The target is a peptidylprolyl isomerase from Bacillales.

Target sequence: MKRLFTLMLVAGILLAACNSSQLSISELESVPSKVQDVINSDSTLQMITSGEKNTYIVFHSTEEVSVELEVTENILNIKINTTNRGNTELKQYVYQLHGEDSEHDTINVLVNGENAPFDGGMTIL

Starting nanobody, numbered sequentially along its chain: QVQLVESGGGLVQAGGSLRLSCAASGSIGSIYIMGWYRQAPGKQRELVAAIDSDDRTIYADSVKGRFTISRGNAKNTVYLQMNSLSVEDTAVYYCAAFVQKDDDDDDGGQVKQYWGQGTQVTVSS

The predicted pose of the binder on its target:
Amino acid sequence: MKRLFTLMLVAGILLAACNSSQLSISELESVPSKVQDVINSDSTLQMITSGEKNTYIVFHSTEEVSVELEVTENILNIKINTTNRGNTELKQYVYQLHGEDSEHDTINVLVNGENAPFDGGMTIL
Amino acid sequence: QVQLVESGGGLVQAGGSLRLSCAASGSIGSIYIMGWYRQAPGKQRELVAAIDSDDRTIYADSVKGRFTISRGNAKNTVYLQMNSLSVEDTAVYYCAAFVQKDDDDDDGGQVKQYWGQGTQVTVSS
């Protein structure tokens, strides 16, 4: 028991060190023109992807937006939270996903805890 | 559930051609993207080509000019024409589809990836 546990601990550490990709999401300050050209300005939520780790999430809101990721089993949850600051101007928020090599097969967007569809669709660059 | 069935793989000499096909069936919702990925022994799975619902296409740099993705008359079928094959194209080729599911309370909250079983392509020198 103790010796088997020790060996598994060492193997676990080595495997963790070899797992180089972690999912993260960041807001783009400057949107590449190729991405901008395919944004559906009339939609609330759109995905834009090249299929090779260049995936963008586009969200339009009058409110202040924050985003975080949560992985549950095989689902990548993109959690969008909005905060009313009294602003009435519709703003375009563009986020880039990093490290999409993870083992998820499902993407789910939650806006203030509620499932949200990609009403702008999924666009290939 | 969406089911993807590939066909057209096999053994071919370098410089030759193959045509892969993939048909999606089952509970077909909104299929946003269909495409081809490949995995060679000891390598990570990589995108080869994809097509979206607006007929936009993307190709891996290694296949541009040699491979062509197209959609069949029914929008649930895609083809990959592979010309000028080389040994480096040897891999298992997988069909993939990105489908918006409606199994949540708020229809279209999740995008799920579906994968075929794969078809072997072997290019002999």

Every structure and binding effect described here is predicted by computation, not measured.

## Mutant 1: I51M and V111D

Binder I51 grazes target I124, while binder V111 packs against target F118 and M122 and pairs backbones with I107. The mutant scores far below the starting design, which remains the baseline. No reliable complex emerges, plausibly because aspartate brings a charge into a hydrophobic patch.

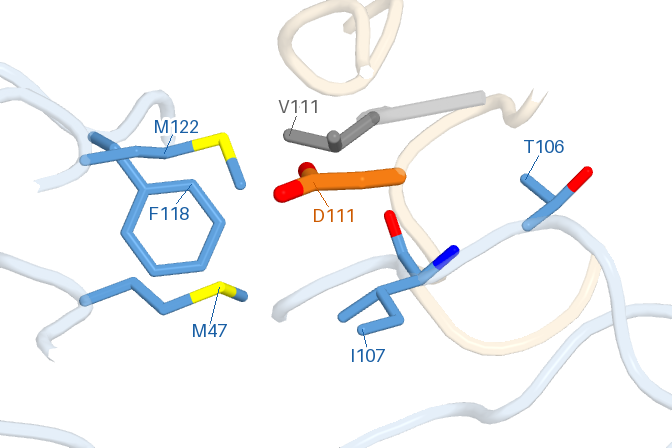
V111D laid onto the baseline pose, with the old side chain gray, the new one orange, and target residues including I107, F118 and M122 blue. Here and below, any dashes link polar atoms that lie close in one sampled model; a bond that most other predictions lack is treated as absent in the text.

## Mutant 2: I33Y and I58V

Binder I33 touches target M122 and I124, and binder I58 touches target S50, I124 and L125. Predicted affinity is lower. The tyrosine adds target T49, the valine loses S50, and backbone hydrogen bonds rearrange in CDR3. The ring may be too bulky here, though neither edit is tested alone.

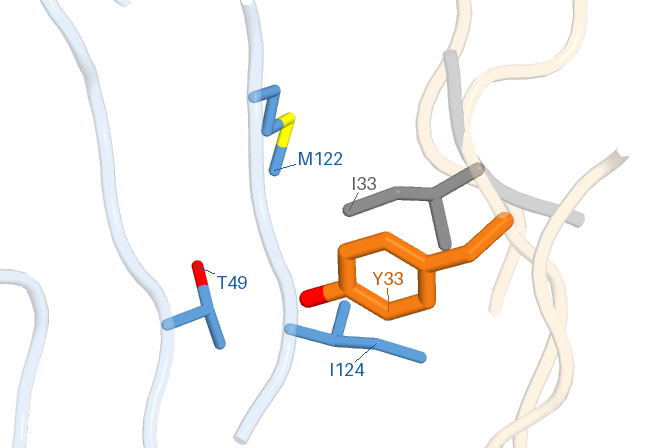
I33Y beside target T49, M122 and I124.

## Mutant 3: S30R and Q113P

Binder S30 has no steady contact, while binder Q113 packs against target D105 and pairs with its backbone. This mutant is a better predicted binder and becomes the baseline. In a shifted pose, the arginine hydrogen-bonds to the backbone of target F118, which binder Y32 now touches too. These gains may offset the losses, including the backbone bond that proline cannot donate.

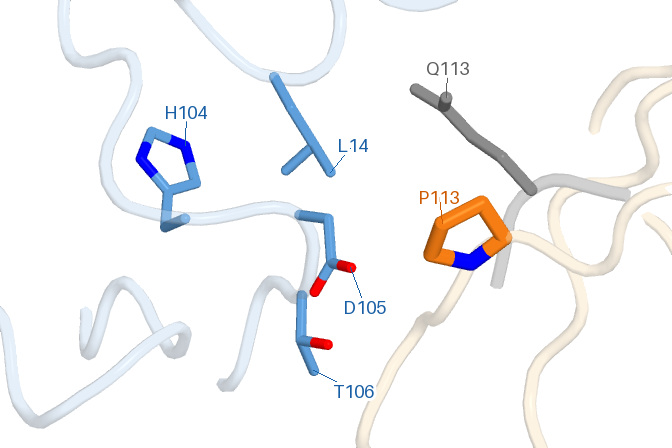
Q113P near target H104, D105 and T106.

## Mutant 4: I33L and G109R

Binder I33 rests on target M122 and I124, while binder G109 only skims target I107, N108, N115 and A116. By the model, the mutant is far less likely to bind. It finds no dependable pose, so contacts cannot show whether the altered branching or the large added cation is responsible.

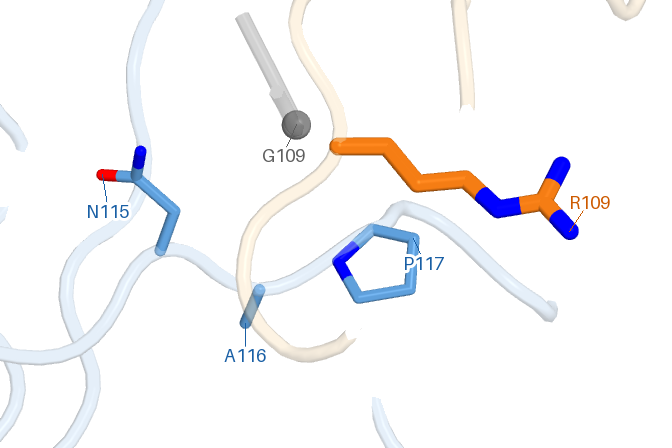
G109R laid onto the baseline pose, near target N115, A116 and P117.

## Mutant 5: I58F and Q100H

Binder I58 contacts target S50 and I124, and binder Q100 contacts target P117. Predicted affinity is much lower. Histidine keeps its partner, but phenylalanine merely brushes target G51 and I124. The pose moves and binder R30 and Y32 both lose target F118, which may explain the drop.

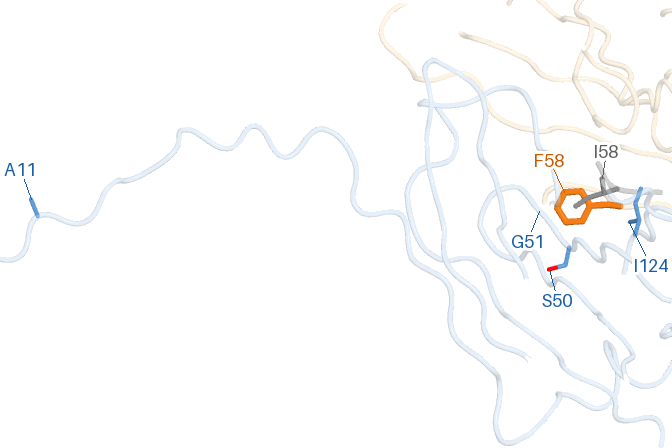
I58F beside target S50, G51 and I124.

## Mutant 6: R56Y and Q100L

Binder R56 lies against target T123 and I124, and binder Q100 against target P117. The mutant is expected to be a far weaker binder. No convincing complex forms; perhaps a rigid ring cannot follow the target strand as the flexible arginine does.

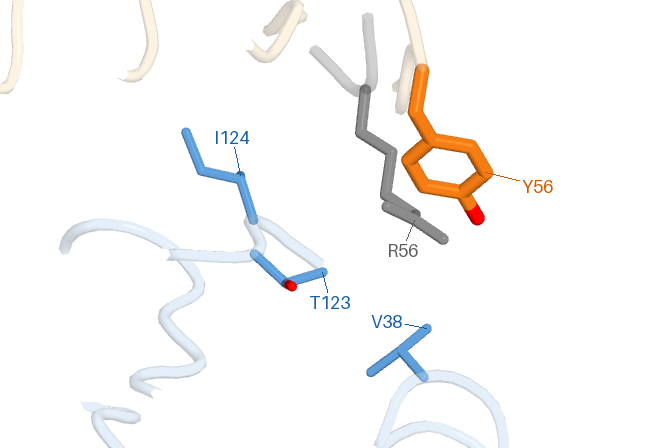
R56Y near target V38, T123 and I124.

## Mutant 7: F98N and G109Y

In CDR3, F98 has no lasting contact, and G109 only skims the target around N108 and N115. The mutant scores above the baseline and replaces it. Asparagine touches target I13, L14 and M122 and hydrogen-bonds to the L14 backbone. Tyrosine covers target N115, A116 and P117, plausibly supplying a broad packing face that glycine lacks. Either edit could account for the gain.

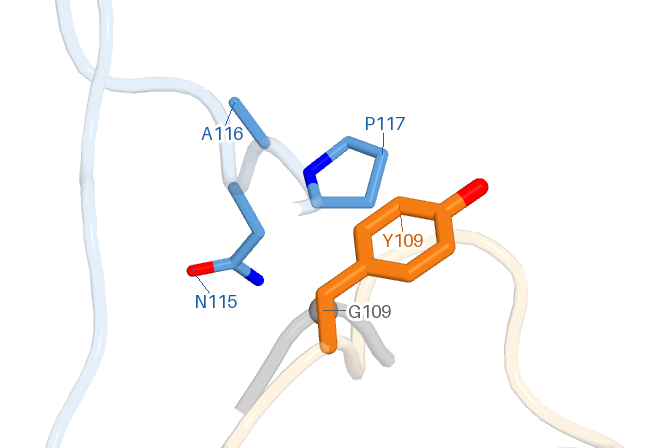
G109Y beside target N115, A116 and P117.

## Mutant 8: D52K and Y109A

Binder D52 touches target I124 and hydrogen-bonds to its backbone, while binder Y109 covers the target loop from N115 to P117. The result is a much poorer predicted binder, with no reliable pose. Lysine's side chain cannot accept a hydrogen bond and alanine removes the ring, so both edits may cost something.

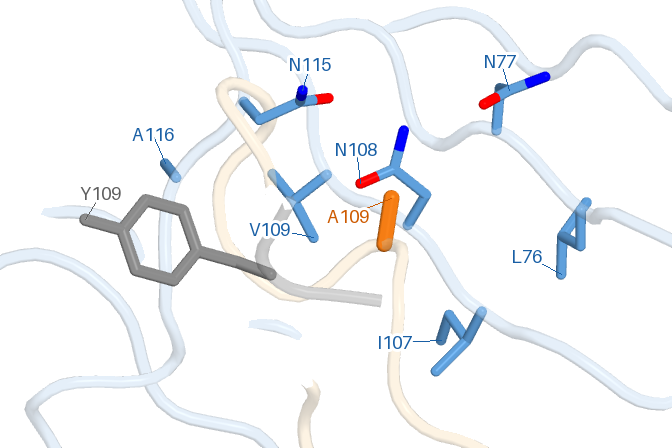
Y109A laid onto the baseline pose, near target N108, N115 and A116.

## Mutant 9: N98M, D107N and P113L

Binder N98 contacts target I13, L14 and M122, binder D107 makes a backbone hydrogen bond to target N115, and binder P113 touches target G12 and D105. Predicted affinity is higher, and all three edits join the baseline.

Methionine keeps only target M122, and the new asparagine just grazes target N115. Leucine, which has the amide hydrogen that proline lacks, restores backbone pairing with target D105, and binder K112 moves from target T106 to D105. That pairing and a nonpolar partner for target M122 may outweigh the lost contacts.

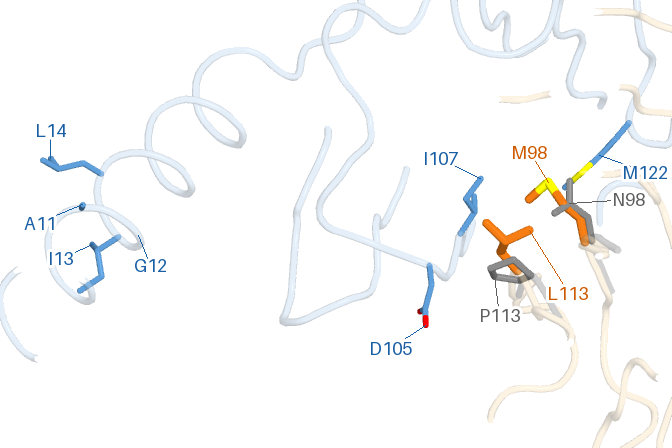
N98M and P113L among target I13, L14, D105 and M122.

## Mutant 10: R56L and Q110M

Binder R56 rests on target T123 and I124, and binder Q110 on target T106 and N108. The mutant scores far below the baseline. Methionine adds target I75, but leucine hardly reaches its neighbours, and a pose shift separates binder R30 and Y32 from target F118. Arginine's length may help seat the nanobody.

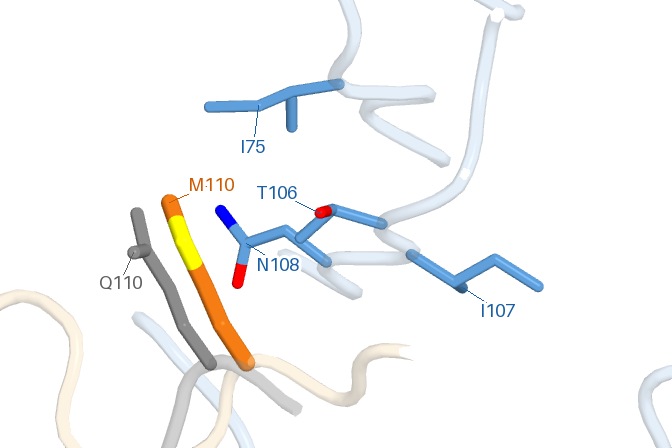
Q110M beside target I75, T106 and N108.

## Mutant 11: A50L and V111F

Binder A50 lightly touches target I124, while binder V111 sits against target F118 and M122. The model makes this mutant much less likely to bind. Leucine now packs against target I124 and phenylalanine adds packing with target I107, yet binder R30 and Y32 lose target F118. The extra bulk may disturb the neighbouring fit.

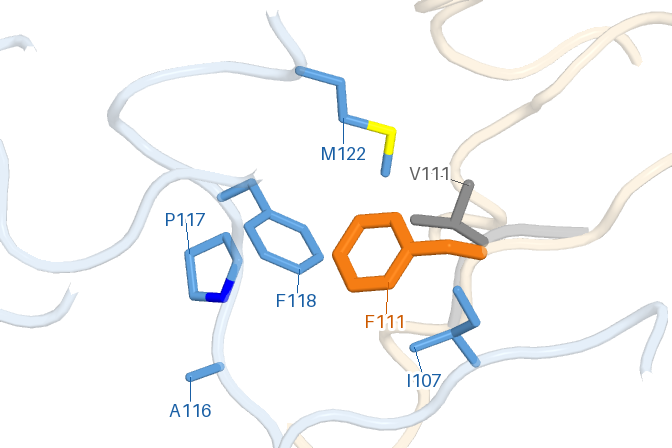
V111F among target I107, F118 and M122.

## Mutant 12: Y32F and R56L

Binder Y32 contacts target F118, G121 and M122, and binder R56 contacts target T123 and I124. Predicted affinity is far lower. Phenylalanine keeps the ring's contacts and binder Q100 regains target P117 and F118, but leucine again falls short. That casts suspicion on R56L, although the lost hydroxyl could also matter.

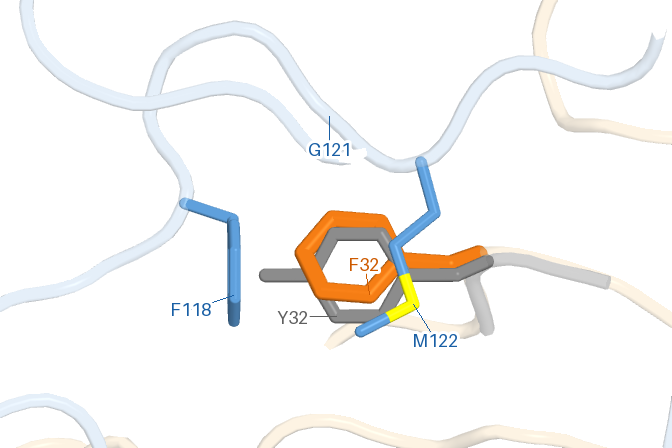
Y32F beside target F118, G121 and M122.

## Mutant 13: G29F, I58D and Q110A

Binder G29 has no steady partner, binder I58 touches target S50 and I124, and binder Q110 touches target T106 and N108. The mutant scores about level with the baseline, which is kept. Phenylalanine finds no lasting contact, aspartate only brushes target G51 and I124, and alanine retains target N108. The lost packing seems dispensable, unless the edits offset one another.

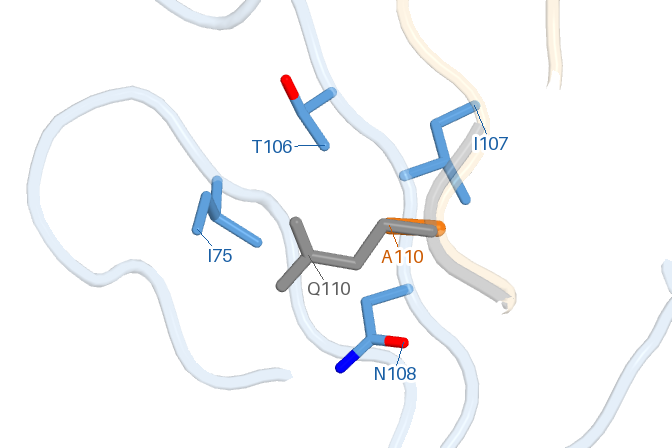
Q110A near target T106, I107 and N108.

## Mutant 14: Y32E and V111F

Binder Y32 and V111 share target F118 and M122, and the tyrosine also touches target G121. A much weaker binder is expected. Glutamate gains a hydrogen bond to the backbone of target M122 but loses F118. Phenylalanine adds packing with target M47 and I107, while binder Y109, Q110 and K112 each lose some contact. Charge beside a hydrophobic patch and crowding in CDR3 are both plausible causes.

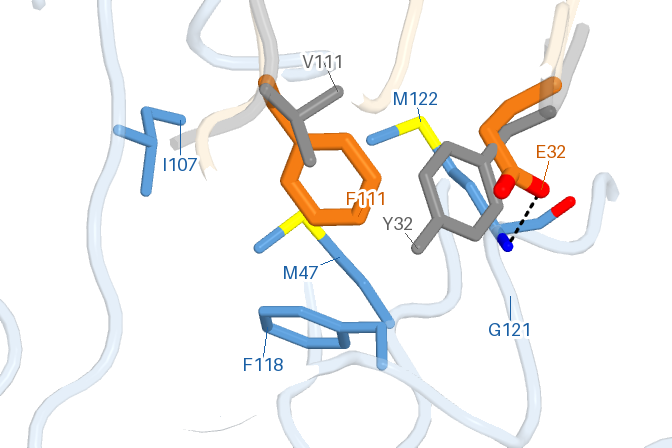
V111F and Y32E among target M47, I107, F118 and M122.

## Mutant 15: D52L and V111M

Binder D52 hydrogen-bonds to the backbone of target I124, and binder V111 nestles against target F118 and M122. This is a far poorer predicted binder, and no trustworthy pose appears. Leucine's side chain cannot make that bond, and methionine may be too long for the space valine occupies.

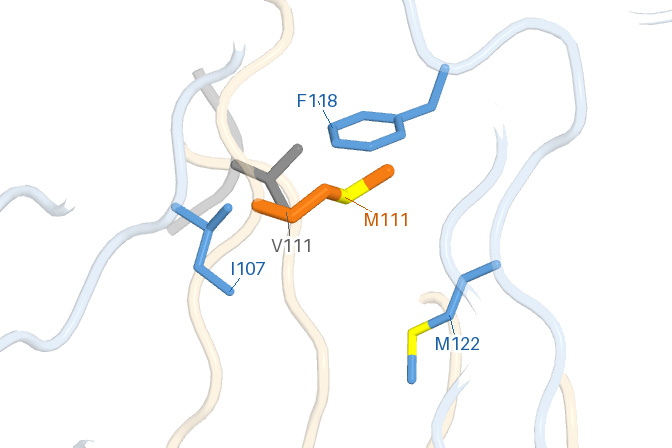
V111M near target I107, F118 and M122.

## Mutant 16: Y109F and L113Y

Binder Y109 lies over target N115, A116 and P117, while binder L113 packs and pairs backbones with target D105. The mutant scores below the baseline. All these contacts survive, and the new tyrosine adds packing with target H104 and I107 and a hydrogen bond to H104. The contacts do not explain the decline.

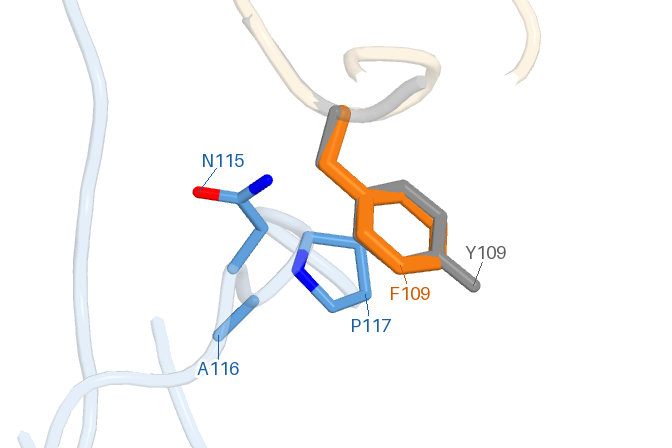
Y109F beside target N115, A116 and P117.

## Mutant 17: R56Y and K112R

Binder R56 touches target T123 and I124, and binder K112 touches target D105. Binding is far less likely, by the model, and no dependable complex forms. K112R preserves charge, so R56Y is the likelier cause, as every mutant replacing that arginine fares badly.

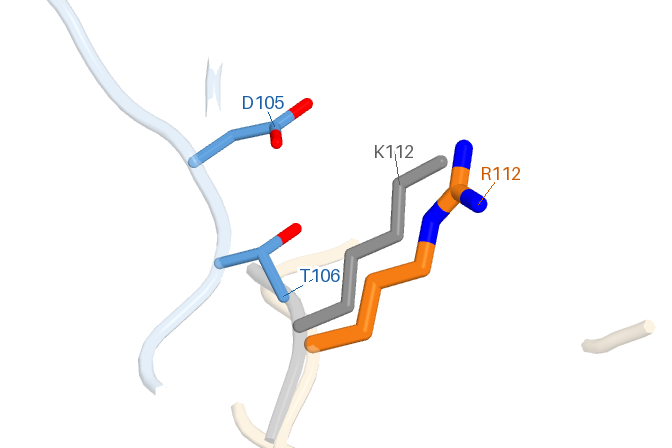
K112R laid onto the baseline pose, near target D105 and T106.

## What the predictions favor

The best design is mutant 9, which carries S30R, F98M, D107N, G109Y and Q113L relative to the start. It has a confidently modelled interface and is expected to be a far stronger binder than the starting nanobody.

Final sequence: QVQLVESGGGLVQAGGSLRLSCAASGSIGRIYIMGWYRQAPGKQRELVAAIDSDDRTIYADSVKGRFTISRGNAKNTVYLQMNSLSVEDTAVYYCAAMVQKDDDDDNGYQVKLYWGQGTQVTVSS

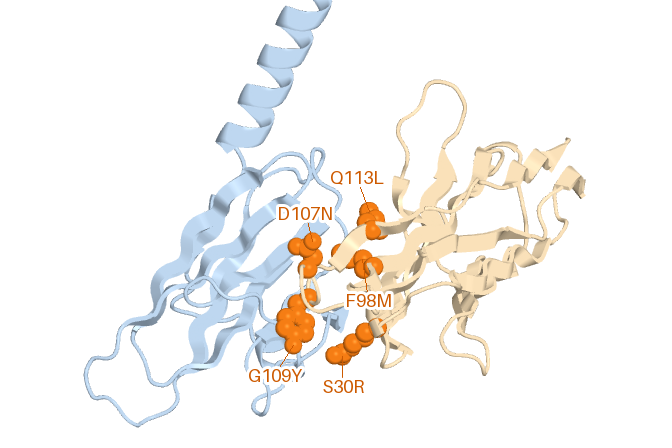
The whole final complex, with the target pale blue, the binder pale orange and side chains that differ from the start as orange spheres.

Because edits always come in groups, preferences at single positions are inferences. The predictions favor covering the target's hydrophobic F118, M122 and I124 while hydrogen-bonding to its backbone. In CDR1, that means a long donor at R30, an aromatic ring at Y32 and a branched aliphatic at I33. In CDR2, it means a short acceptor at D52 and the reach of R56.

In CDR3, they favor compact V111 and aliphatic L113 pairing backbones with target I107 and D105, nonpolar M98 against target M122, and Y109 over the target loop from N115 to P117. Binder positions 29, 58 and 110 appear to tolerate some changes.

The predictions disfavor charge or extra bulk at binder position 111, replacing binder D52 or R56, and edits that pull CDR1 away from target F118. Added contacts alone do not assure higher predicted affinity.